# Substitutions in a nanobody directed at a phage protein

The target was a phage protein, or possibly one domain of it.

Target sequence: MIELELKVEGKKKTFKQQDVSARAMRECIKFYEKAEKEELSDLDAIDAMIAIVADIFQDPAVTFDSILDGLSGNELVPVLQNVFEQMNDLGSDEKKQPSKKKK

Starting nanobody (VHH), numbered sequentially along the chain: QVQLVESGGGLVQAGGSLRLSCAASGFTTSILALNWFRRAPGKEREFVAAIIVIGGSTFYTDSVQGRFTISRDHAKNTVSLQMNSLRPEDTAVYYCAAKELGFGRTKYYWGQGTRVTVSA

Folding the sequences together gives this model.
Amino acid sequence: MIELELKVEGKKKTFKQQDVSARAMRECIKFYEKAEKEELSDLDAIDAMIAIVADIFQDPAVTFDSILDGLSGNELVPVLQNVFEQMNDLGSDEKKQPSKKKK
Amino acid sequence: QVQLVESGGGLVQAGGSLRLSCAASGFTTSILALNWFRRAPGKEREFVAAIIVIGGSTFYTDSVQGRFTISRDHAKNTVSLQMNSLRPEDTAVYYCAAKELGFGRTKYYWGQGTRVTVSA
């Protein structure tokens, strides 16, 4: 269960999502790999996180724009990080992974 | 608050194996990857291995590729480093680290380290 609170039409509303779609998970994996390789500016990382959060929640009220409009400036980063922290709890069990060369 | 506690260091002969373990807890922020770093005597801390917490992709420095395996156990909140075919140049203090998913300067949370000595 992943939760997100936004201000919608002047009222605080909590959105809940039970599962992450394969499409959203693929985008999340791509984002994490780019972040590990340091291939993203701060702005690009923020925009990617907003887009992923919008893809995670299948409620049509949760969009790139409604996330931006529903949060104050000082809420944006902590709220995005909180959604991604909740994603850590959805991780699978340890599995063998292909080794990848870094640098 | 993030806590990282390493164990499993010790003395081993060249060609031997050792498994390091790190208990990770207290994450109150998004973590991108769990890492092992090492510091050999007289040298700076260097990257050894990483496992990305989403998707589980792994990365290794060239000198350990094919010999070391990083893995994670979600049930115990541990990250491990299996070190095979050890060489004297692998002698170092090994640090468990958590790389924050954040902005600006890269931020790591560090353990206190565990000493690995590989004798000829």
């Amino acid at each position: 269960m992943i939760e997100l609170e936004l201000k919608v039409e002047g009222k605080k509303k909590t959105f809940k999502q039970q599962d992450v779609s394969a499409r959203a998970m693929r985008e999340c994996i791509k984002f994490y790999e780019k972040a590990e390789k340091e291939e993203l500016s701060d702005l690009d990382a923020i925009d990617a996180m907003i887009a992923i959060v919008a893809d995670i929640f299948q409620d049509p009220a949760v969009t790139f724009d409604s996330i931006l409009d529903g949060l104050s400036g000082n809420e944006l980063v902590p709220v995005l990080q909180n959604v991604f922290e909740q994603m850590n709890d959805l991780g699978s069990d340890e599995k063998k992974q292909p080794s990848k060369k870094k640098k | 608050q993030v806590q990282l506690v390493e164990s499993g260091g010790g003395l081993v002969q060249a060609g031997g194996s050792l498994r390091l373990s790190c208990a990770a807890s207290g994450f109150t922020t998004s973590i991108l990857a769990l890492n092992w770093f090492r510091r050999a005597p007289g040298k700076e801390r260097e990257f050894v291995a990483a496992i990305i917490v989403i998707g589980g992709s792994t990365f290794y420095t060239d000198s350990v590729q094919g010999r070391f395996t990083i893995s994670r156990d979600h049930a115990k909140n541990t990250v491990s480093l299996q070190m095979n075919s050890l060489r004297p140049e692998d002698t170092a203090v090994y640090y468990c680290a958590a790389k924050e998913l954040g902005f600006g300067r890269t931020k790591y949370y560090w353990g206190q380290g565990t000493r690995v000595t590989v004798s000829a």

Every structure and binding outcome described here was predicted by computation rather than measured.

## Design 1: F103R

As a variant of the starting nanobody, F103R was predicted to be a far weaker binder of the target. In the parent, the best design so far, F103 of CDR3 lay against target residues D42, A45, I46, M49 and V77. The arginine variant could not be placed reliably on the target. Apart from D42 this patch is nonpolar, so the cost of burying a charge probably outweighed any attraction to the aspartate. F103 was retained.

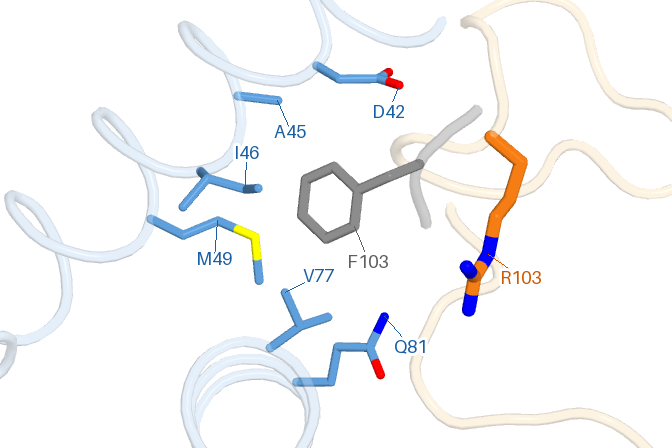
F103R beside target residues D42, A45, I46, M49 and V77, with the old side chain in gray, the new one in orange and the target's residues in blue. These views use one predicted model apiece and draw its polar contacts as dashes; a bond that most other predictions lack is treated as absent in the text.

## Design 2: I54T

Introducing I54T sharply lowered predicted binding to the target. I54, in CDR2, had rested on target residues C28, I29 and Y32, whereas the threonine variant had no dependable binding orientation. Threonine keeps the branched shape of isoleucine but is smaller and carries a hydroxyl, which likely made it a poor partner for this hydrophobic helix face. The substitution was dropped.

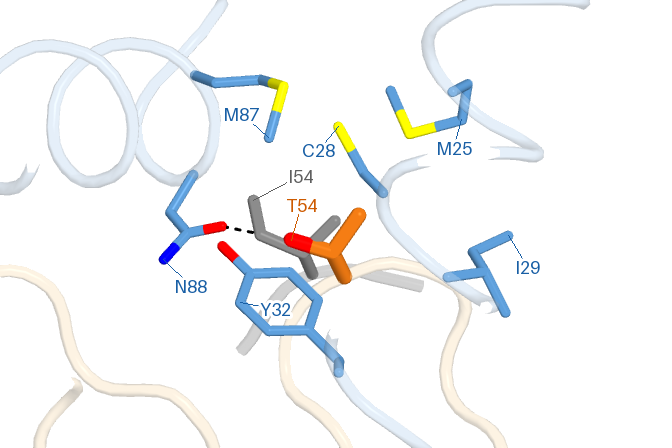
I54T with target residues M25, C28, I29, Y32, M87 and N88.

## Design 3: S57H

After S57H, the binder showed roughly the same predicted affinity as the parent. S57, in CDR2, both touched target E33 and formed a hydrogen bond with it. Histidine kept the contact without the bond, suggesting either that the bond contributed little or that the larger ring made up for it. With no advantage from the change, serine stayed.

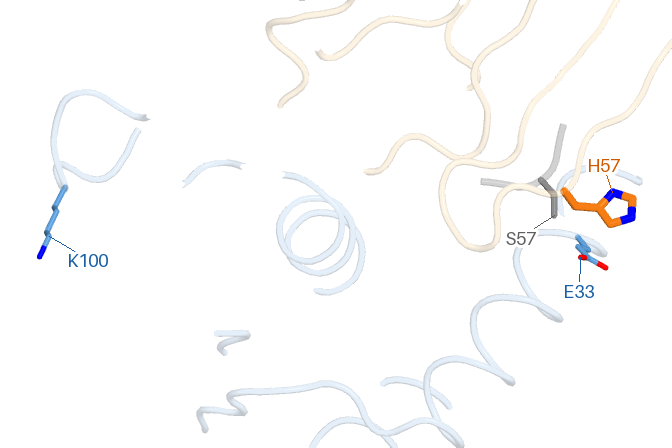
S57H shown with target residue E33.

## Design 4: A33S

Relative to the parent, A33S made the modelled interaction with the target much stronger. The binder's A33, in CDR1, had only grazed target E36, while serine formed a hydrogen bond with it. A further hydrogen bond appeared between T106 of CDR3 and target E38.

Serine adds only a hydroxyl to alanine, so it plausibly gave the glutamate a partner without crowding its neighbours. The new bond in CDR3 suggests that better seating of the binder also contributed. This design became the parent.

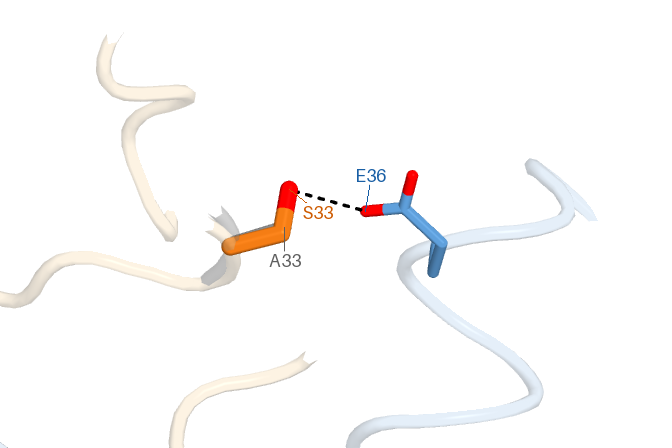
A33S next to target residue E36.

## Design 5: I54L

According to the model, I54L probably boosted affinity for the target. Isoleucine had contacted target residues C28, I29 and Y32, whereas leucine in this structure packed only against Y32. Elsewhere, binder S30 gained a backbone hydrogen bond to target E85.

The narrower packing did not explain the improvement. Leucine is as large as isoleucine and similarly nonpolar, but it branches farther from the backbone, which may have let CDR2 sit more comfortably against the helix. I54L was carried forward together with A33S.

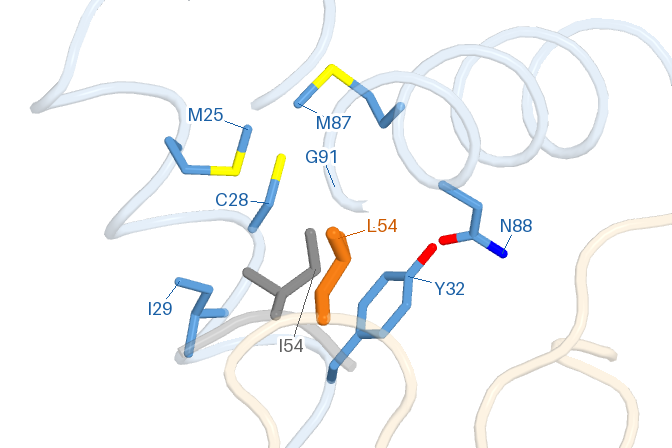
I54L among target residues M25, C28, I29, Y32, M87, N88 and G91.

## Design 6: L54W

The L54W variant was predicted to be a much weaker binder than its parent. Where leucine had met target Y32, tryptophan also reached M25, C28, I29 and N88. However, CDR1 lost the backbone hydrogen bonds from binder S30 to target E85 and from binder I31 to target N88. The bulky indole may have wedged the neighbouring loop away from the target, so that broader contact came with a poorer overall fit. L54 was kept.

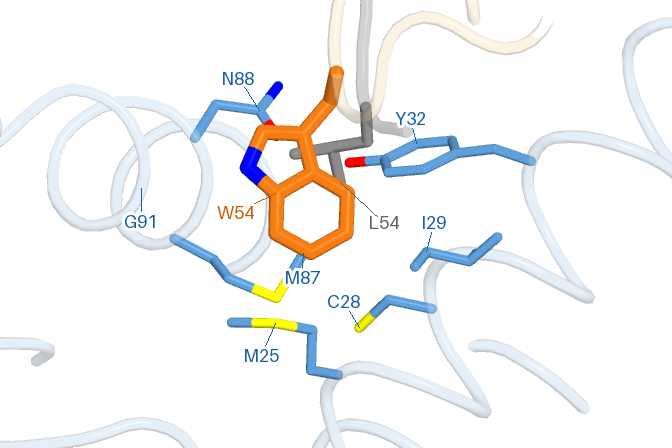
L54W with target residues M25, C28, I29, Y32 and N88.

## Design 7: L101I

Introducing L101I lowered computed binding to the target. L101, in CDR3, had nestled against the target's aromatic residues F31, Y32 and F84. Isoleucine kept the Y32 contact and the backbone hydrogen bond to target Q81 but lost F31 and F84. The backbone bond from binder S30 to target E85 also disappeared. Moving the branch toward the backbone probably withdrew bulk from where the aromatic rings needed it. The parent was unchanged.

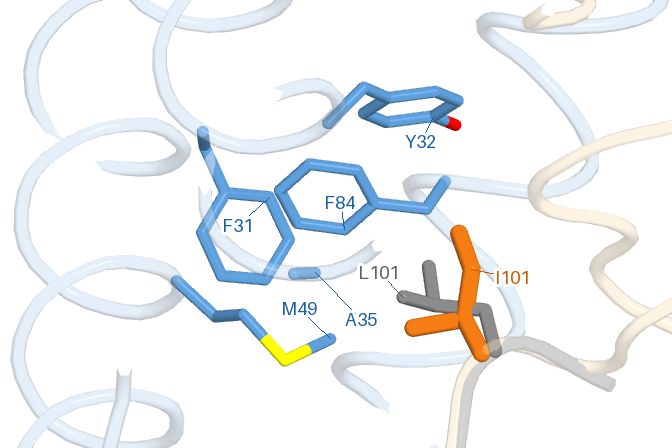
L101I beside target residues F31, Y32, A35, M49 and F84.

## Design 8: G55M

After G55M, the binder showed a loss in predicted affinity relative to the parent. G55, in CDR2, had made only glancing contact with target I29, and methionine packed against that residue. Binder S30 gained contact with target Q81 but lost its backbone bond to E85, and binder V53 came away from target Y32. The added side chain seemingly cost more in loop positioning than it returned in hydrophobic contact, and glycine was retained.

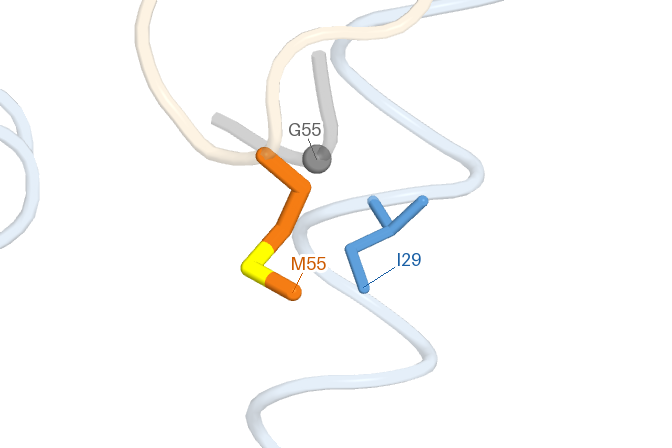
G55M next to target residue I29.

## Design 9: G55P

Compared with the parent, G55P made the predicted interaction far weaker. Proline also rested on target I29, which glycine had scarcely reached, while binder S57 stopped packing against target E33.

These modest contact changes did not account for so large a loss. Glycine permits backbone angles that other residues disfavor, and proline is the most restricted residue of all. A need for that freedom in the CDR2 turn would fit the results for both methionine and proline. The substitution was not kept.

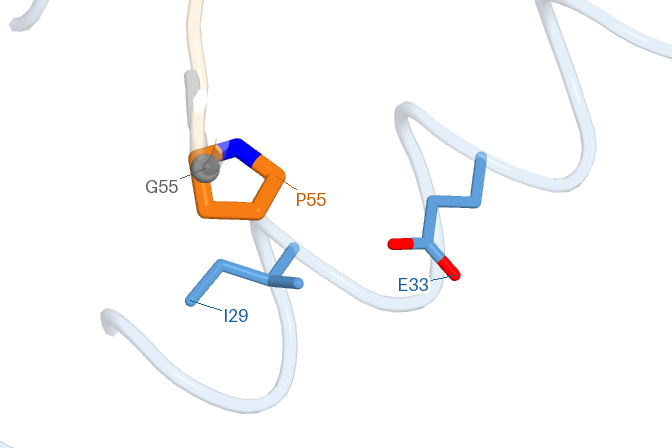
G55P with target residues I29 and E33.

## Design 10: T29L

Per the model, T29L probably lowered affinity for the target. The binder's T29, in CDR1, had lightly brushed target Q81 and E85, and leucine brushed only E85. So small a difference offered no clear explanation. One possibility is that a larger nonpolar side chain was poorly suited to this polar edge of the site, where it found nothing to pack against. Threonine remained in place.

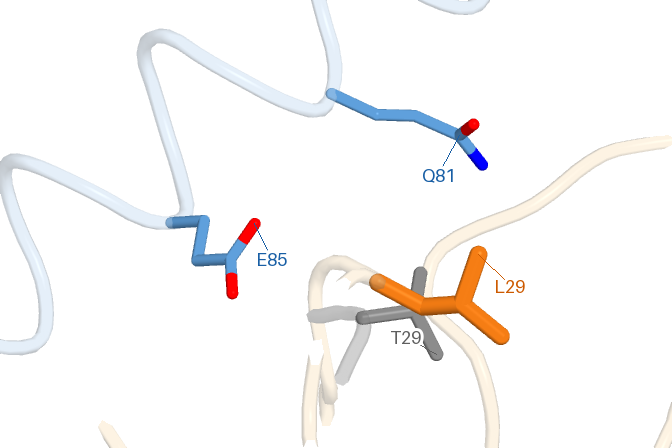
T29L near target residues Q81 and E85.

## Design 11: F103L

As a variant of the parent, F103L was predicted to be about as effective a binder. Leucine preserved the contacts with target D42, I46 and V77 but gave up those with A45 and M49, and binder S30 lost its backbone bond to target E85. The patch therefore appeared to accept a smaller nonpolar side chain in place of an aromatic ring. Because the design offered no gain, the parent stood.

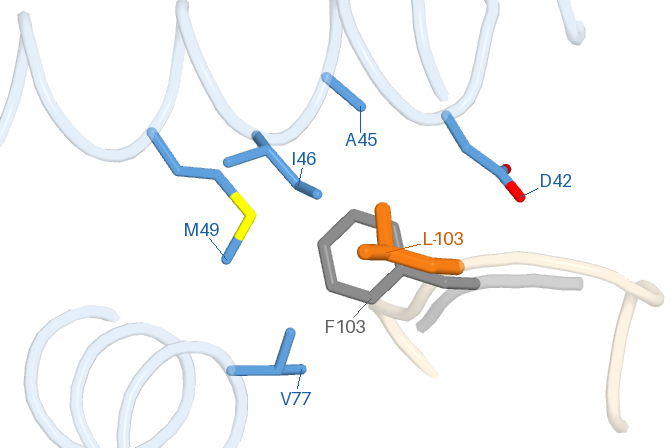
F103L among target residues D42, A45, I46, M49 and V77.

## Design 12: S33R

Introducing S33R greatly reduced predicted binding. The binder's S33 had been hydrogen-bonded to target E36, and no reliable arrangement of the complex was obtained with arginine there. Although arginine can pair with glutamate, it was probably too long for a space that accommodated alanine and suited serine. The serine was kept.

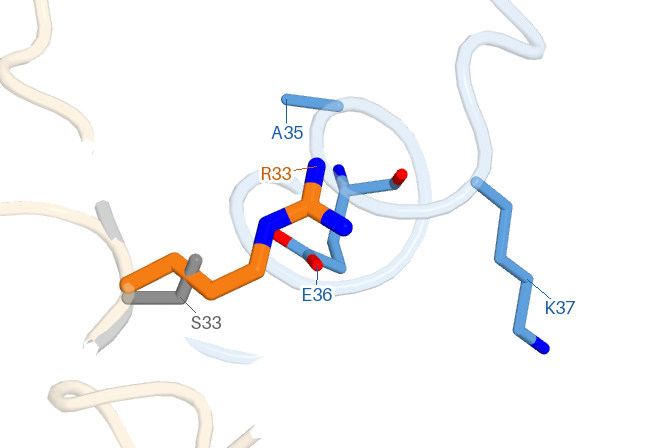
S33R, with the variant overlaid on the parent's pose, beside target residues A35, E36 and K37.

## Design 13: L101V

After L101V, the binder showed a large loss in computed affinity relative to the parent. Valine retained the contact with target Y32 and the backbone bond to Q81 but no longer reached F31 or F84. The binder also shifted on the target, and its S30 lost the backbone bond to target E85.

Valine branches next to the backbone, like isoleucine, and is shorter still. The order of leucine, then isoleucine, then valine was consistent with a need to reach well into the aromatic cluster. L101 was retained.

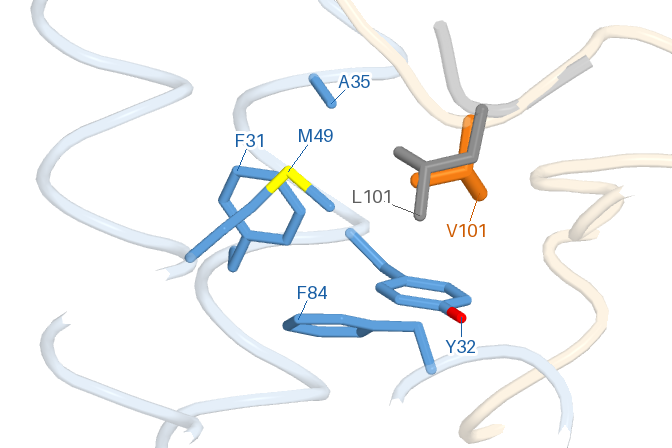
L101V with target residues F31, Y32, A35, M49 and F84.

## Design 14: L32R

Relative to the parent, L32R made the modelled interaction much weaker. The binder's L32, in CDR1, had lain against target Y32, A35 and E36. Arginine still packed against Y32 and A35 and formed a salt bridge with E36. However, binder K99 lost its hydrogen bond to the backbone of target E36, binder V53 lost contact with target Y32, and binder S30 lost its backbone bond to target E85.

Target E36 already had partners in binder S33 and K99. Another positive charge may thus have added little while disturbing the surrounding interactions. The substitution was dropped.

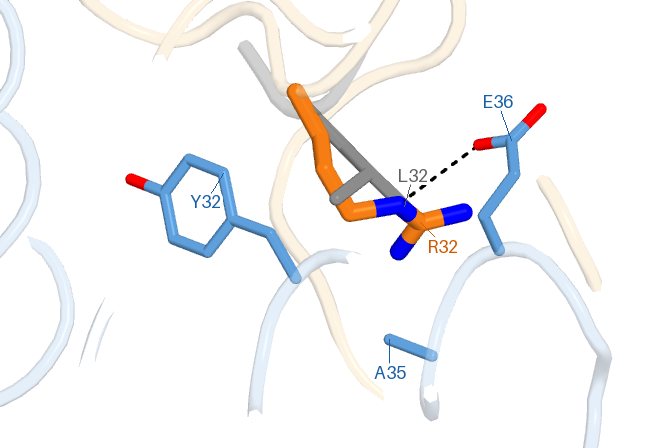
L32R beside target residues Y32, A35 and E36.

## Design 15: F103I

The model indicated that F103I probably raised affinity for the target. Isoleucine kept the contacts with target D42, A45, I46 and V77, giving up only M49. Unlike leucine at this position it still met A45, so its compact, branched shape may have fitted the patch best, although the contacts alone did not show why it surpassed phenylalanine.

Binder S30 again lost its backbone bond to target E85. That loss had now accompanied better, similar and worse designs, making it a poor guide to outcome. F103I joined A33S and I54L in the parent.

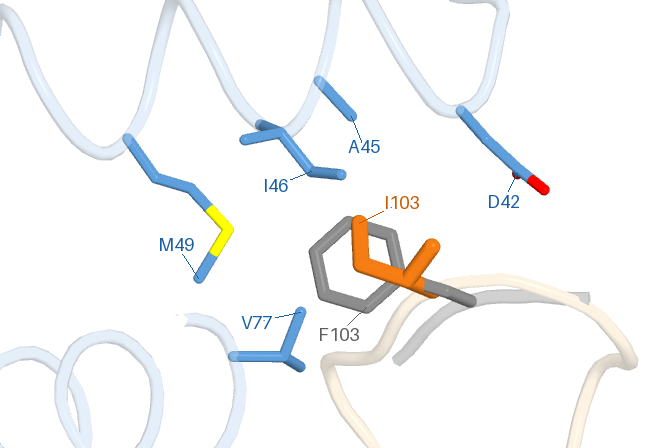
F103I with target residues D42, A45, I46, M49 and V77.

## Design 16: L54Y

As a variant of the updated parent, L54Y was predicted to be a far weaker binder. In this parent, L54 contacted target M25, C28, I29, Y32 and G91. Tyrosine exchanged G91 for M87, the binder moved on the target, and binder S30 and I31 both lost their hydrogen bonds to target N88. As with tryptophan, a large aromatic ring appeared to fit only at the expense of the adjacent CDR1 bonds. Leucine was retained.

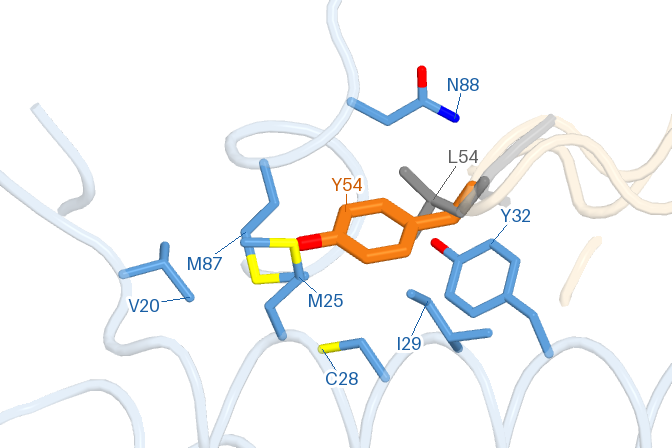
L54Y among target residues M25, C28, I29, Y32, M87 and N88.

## Design 17: L54I

Introducing L54I, a return to the starting residue, lowered predicted binding to the target. Isoleucine kept target C28, I29 and Y32 but did not reach M25 or G91. Binder S30 traded its hydrogen bond to target N88 for one to the backbone of target Q81. Leucine was thus preferred with either phenylalanine or isoleucine at binder position 103, which pointed to side-chain shape as the cause. The parent was kept.

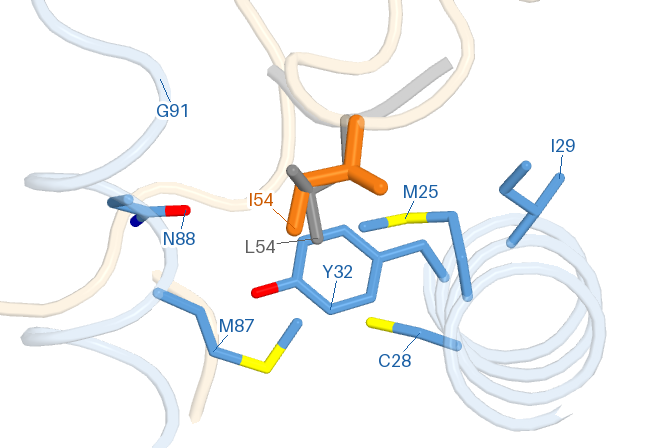
L54I with target residues M25, C28, I29, Y32, N88 and G91.

## Overall result and target preferences

The best design combined A33S, I54L and F103I. It was predicted to bind far better than the starting nanobody, and its interface was modelled with confidence.

Final sequence: QVQLVESGGGLVQAGGSLRLSCAASGFTTSILSLNWFRRAPGKEREFVAAIIVLGGSTFYTDSVQGRFTISRDHAKNTVSLQMNSLRPEDTAVYYCAAKELGIGRTKYYWGQGTRVTVSA

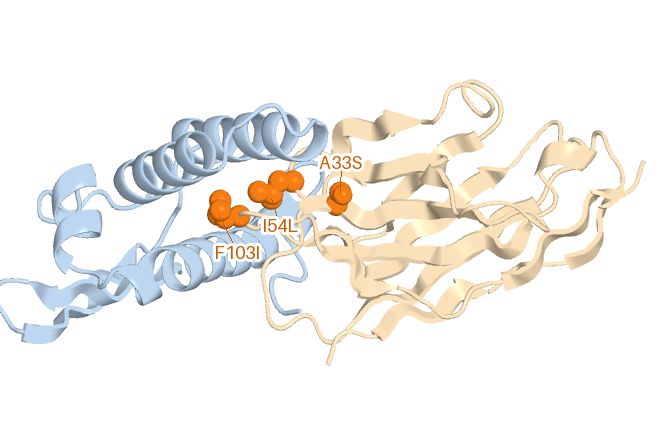
The whole final complex, with the target in pale blue, the binder in pale orange and the side chains introduced by A33S, I54L and F103I as orange spheres.

The predictions favored nonpolar side chains of well-matched size and shape against the target's helices. Binder position 54 did best with leucine, facing target M25, C28, I29, Y32 and G91. Position 101 also favored leucine, which reached target F31, Y32 and F84. Position 103 accepted phenylalanine or leucine but preferred isoleucine against target D42, A45, I46 and V77. Target Y32 was central to the packing, being contacted by binder L32, I52, V53, L54 and L101.

At the target's acidic residues, the predictions favored a small hydrogen-bond donor, serine, at binder position 33 opposite E36. Alongside it, binder K99 formed salt bridges with target E36 and E38, and binder T106 bonded to E38. Elsewhere, binder S30 and I31 bonded to target N88. These supporting residues were not themselves varied. Among the residues tried, glycine was preferred at binder position 55 and threonine at 29, while 57 tolerated serine or histidine.

The predictions argued against arginine at binder positions 32, 33 and 103 despite the nearby acidic residues, against threonine or large aromatic rings at 54, against isoleucine or valine at 101, and against methionine or proline at 55. Overall, they favored side chains that fitted their own patch without displacing neighbouring contacts over those that simply touched more of the target.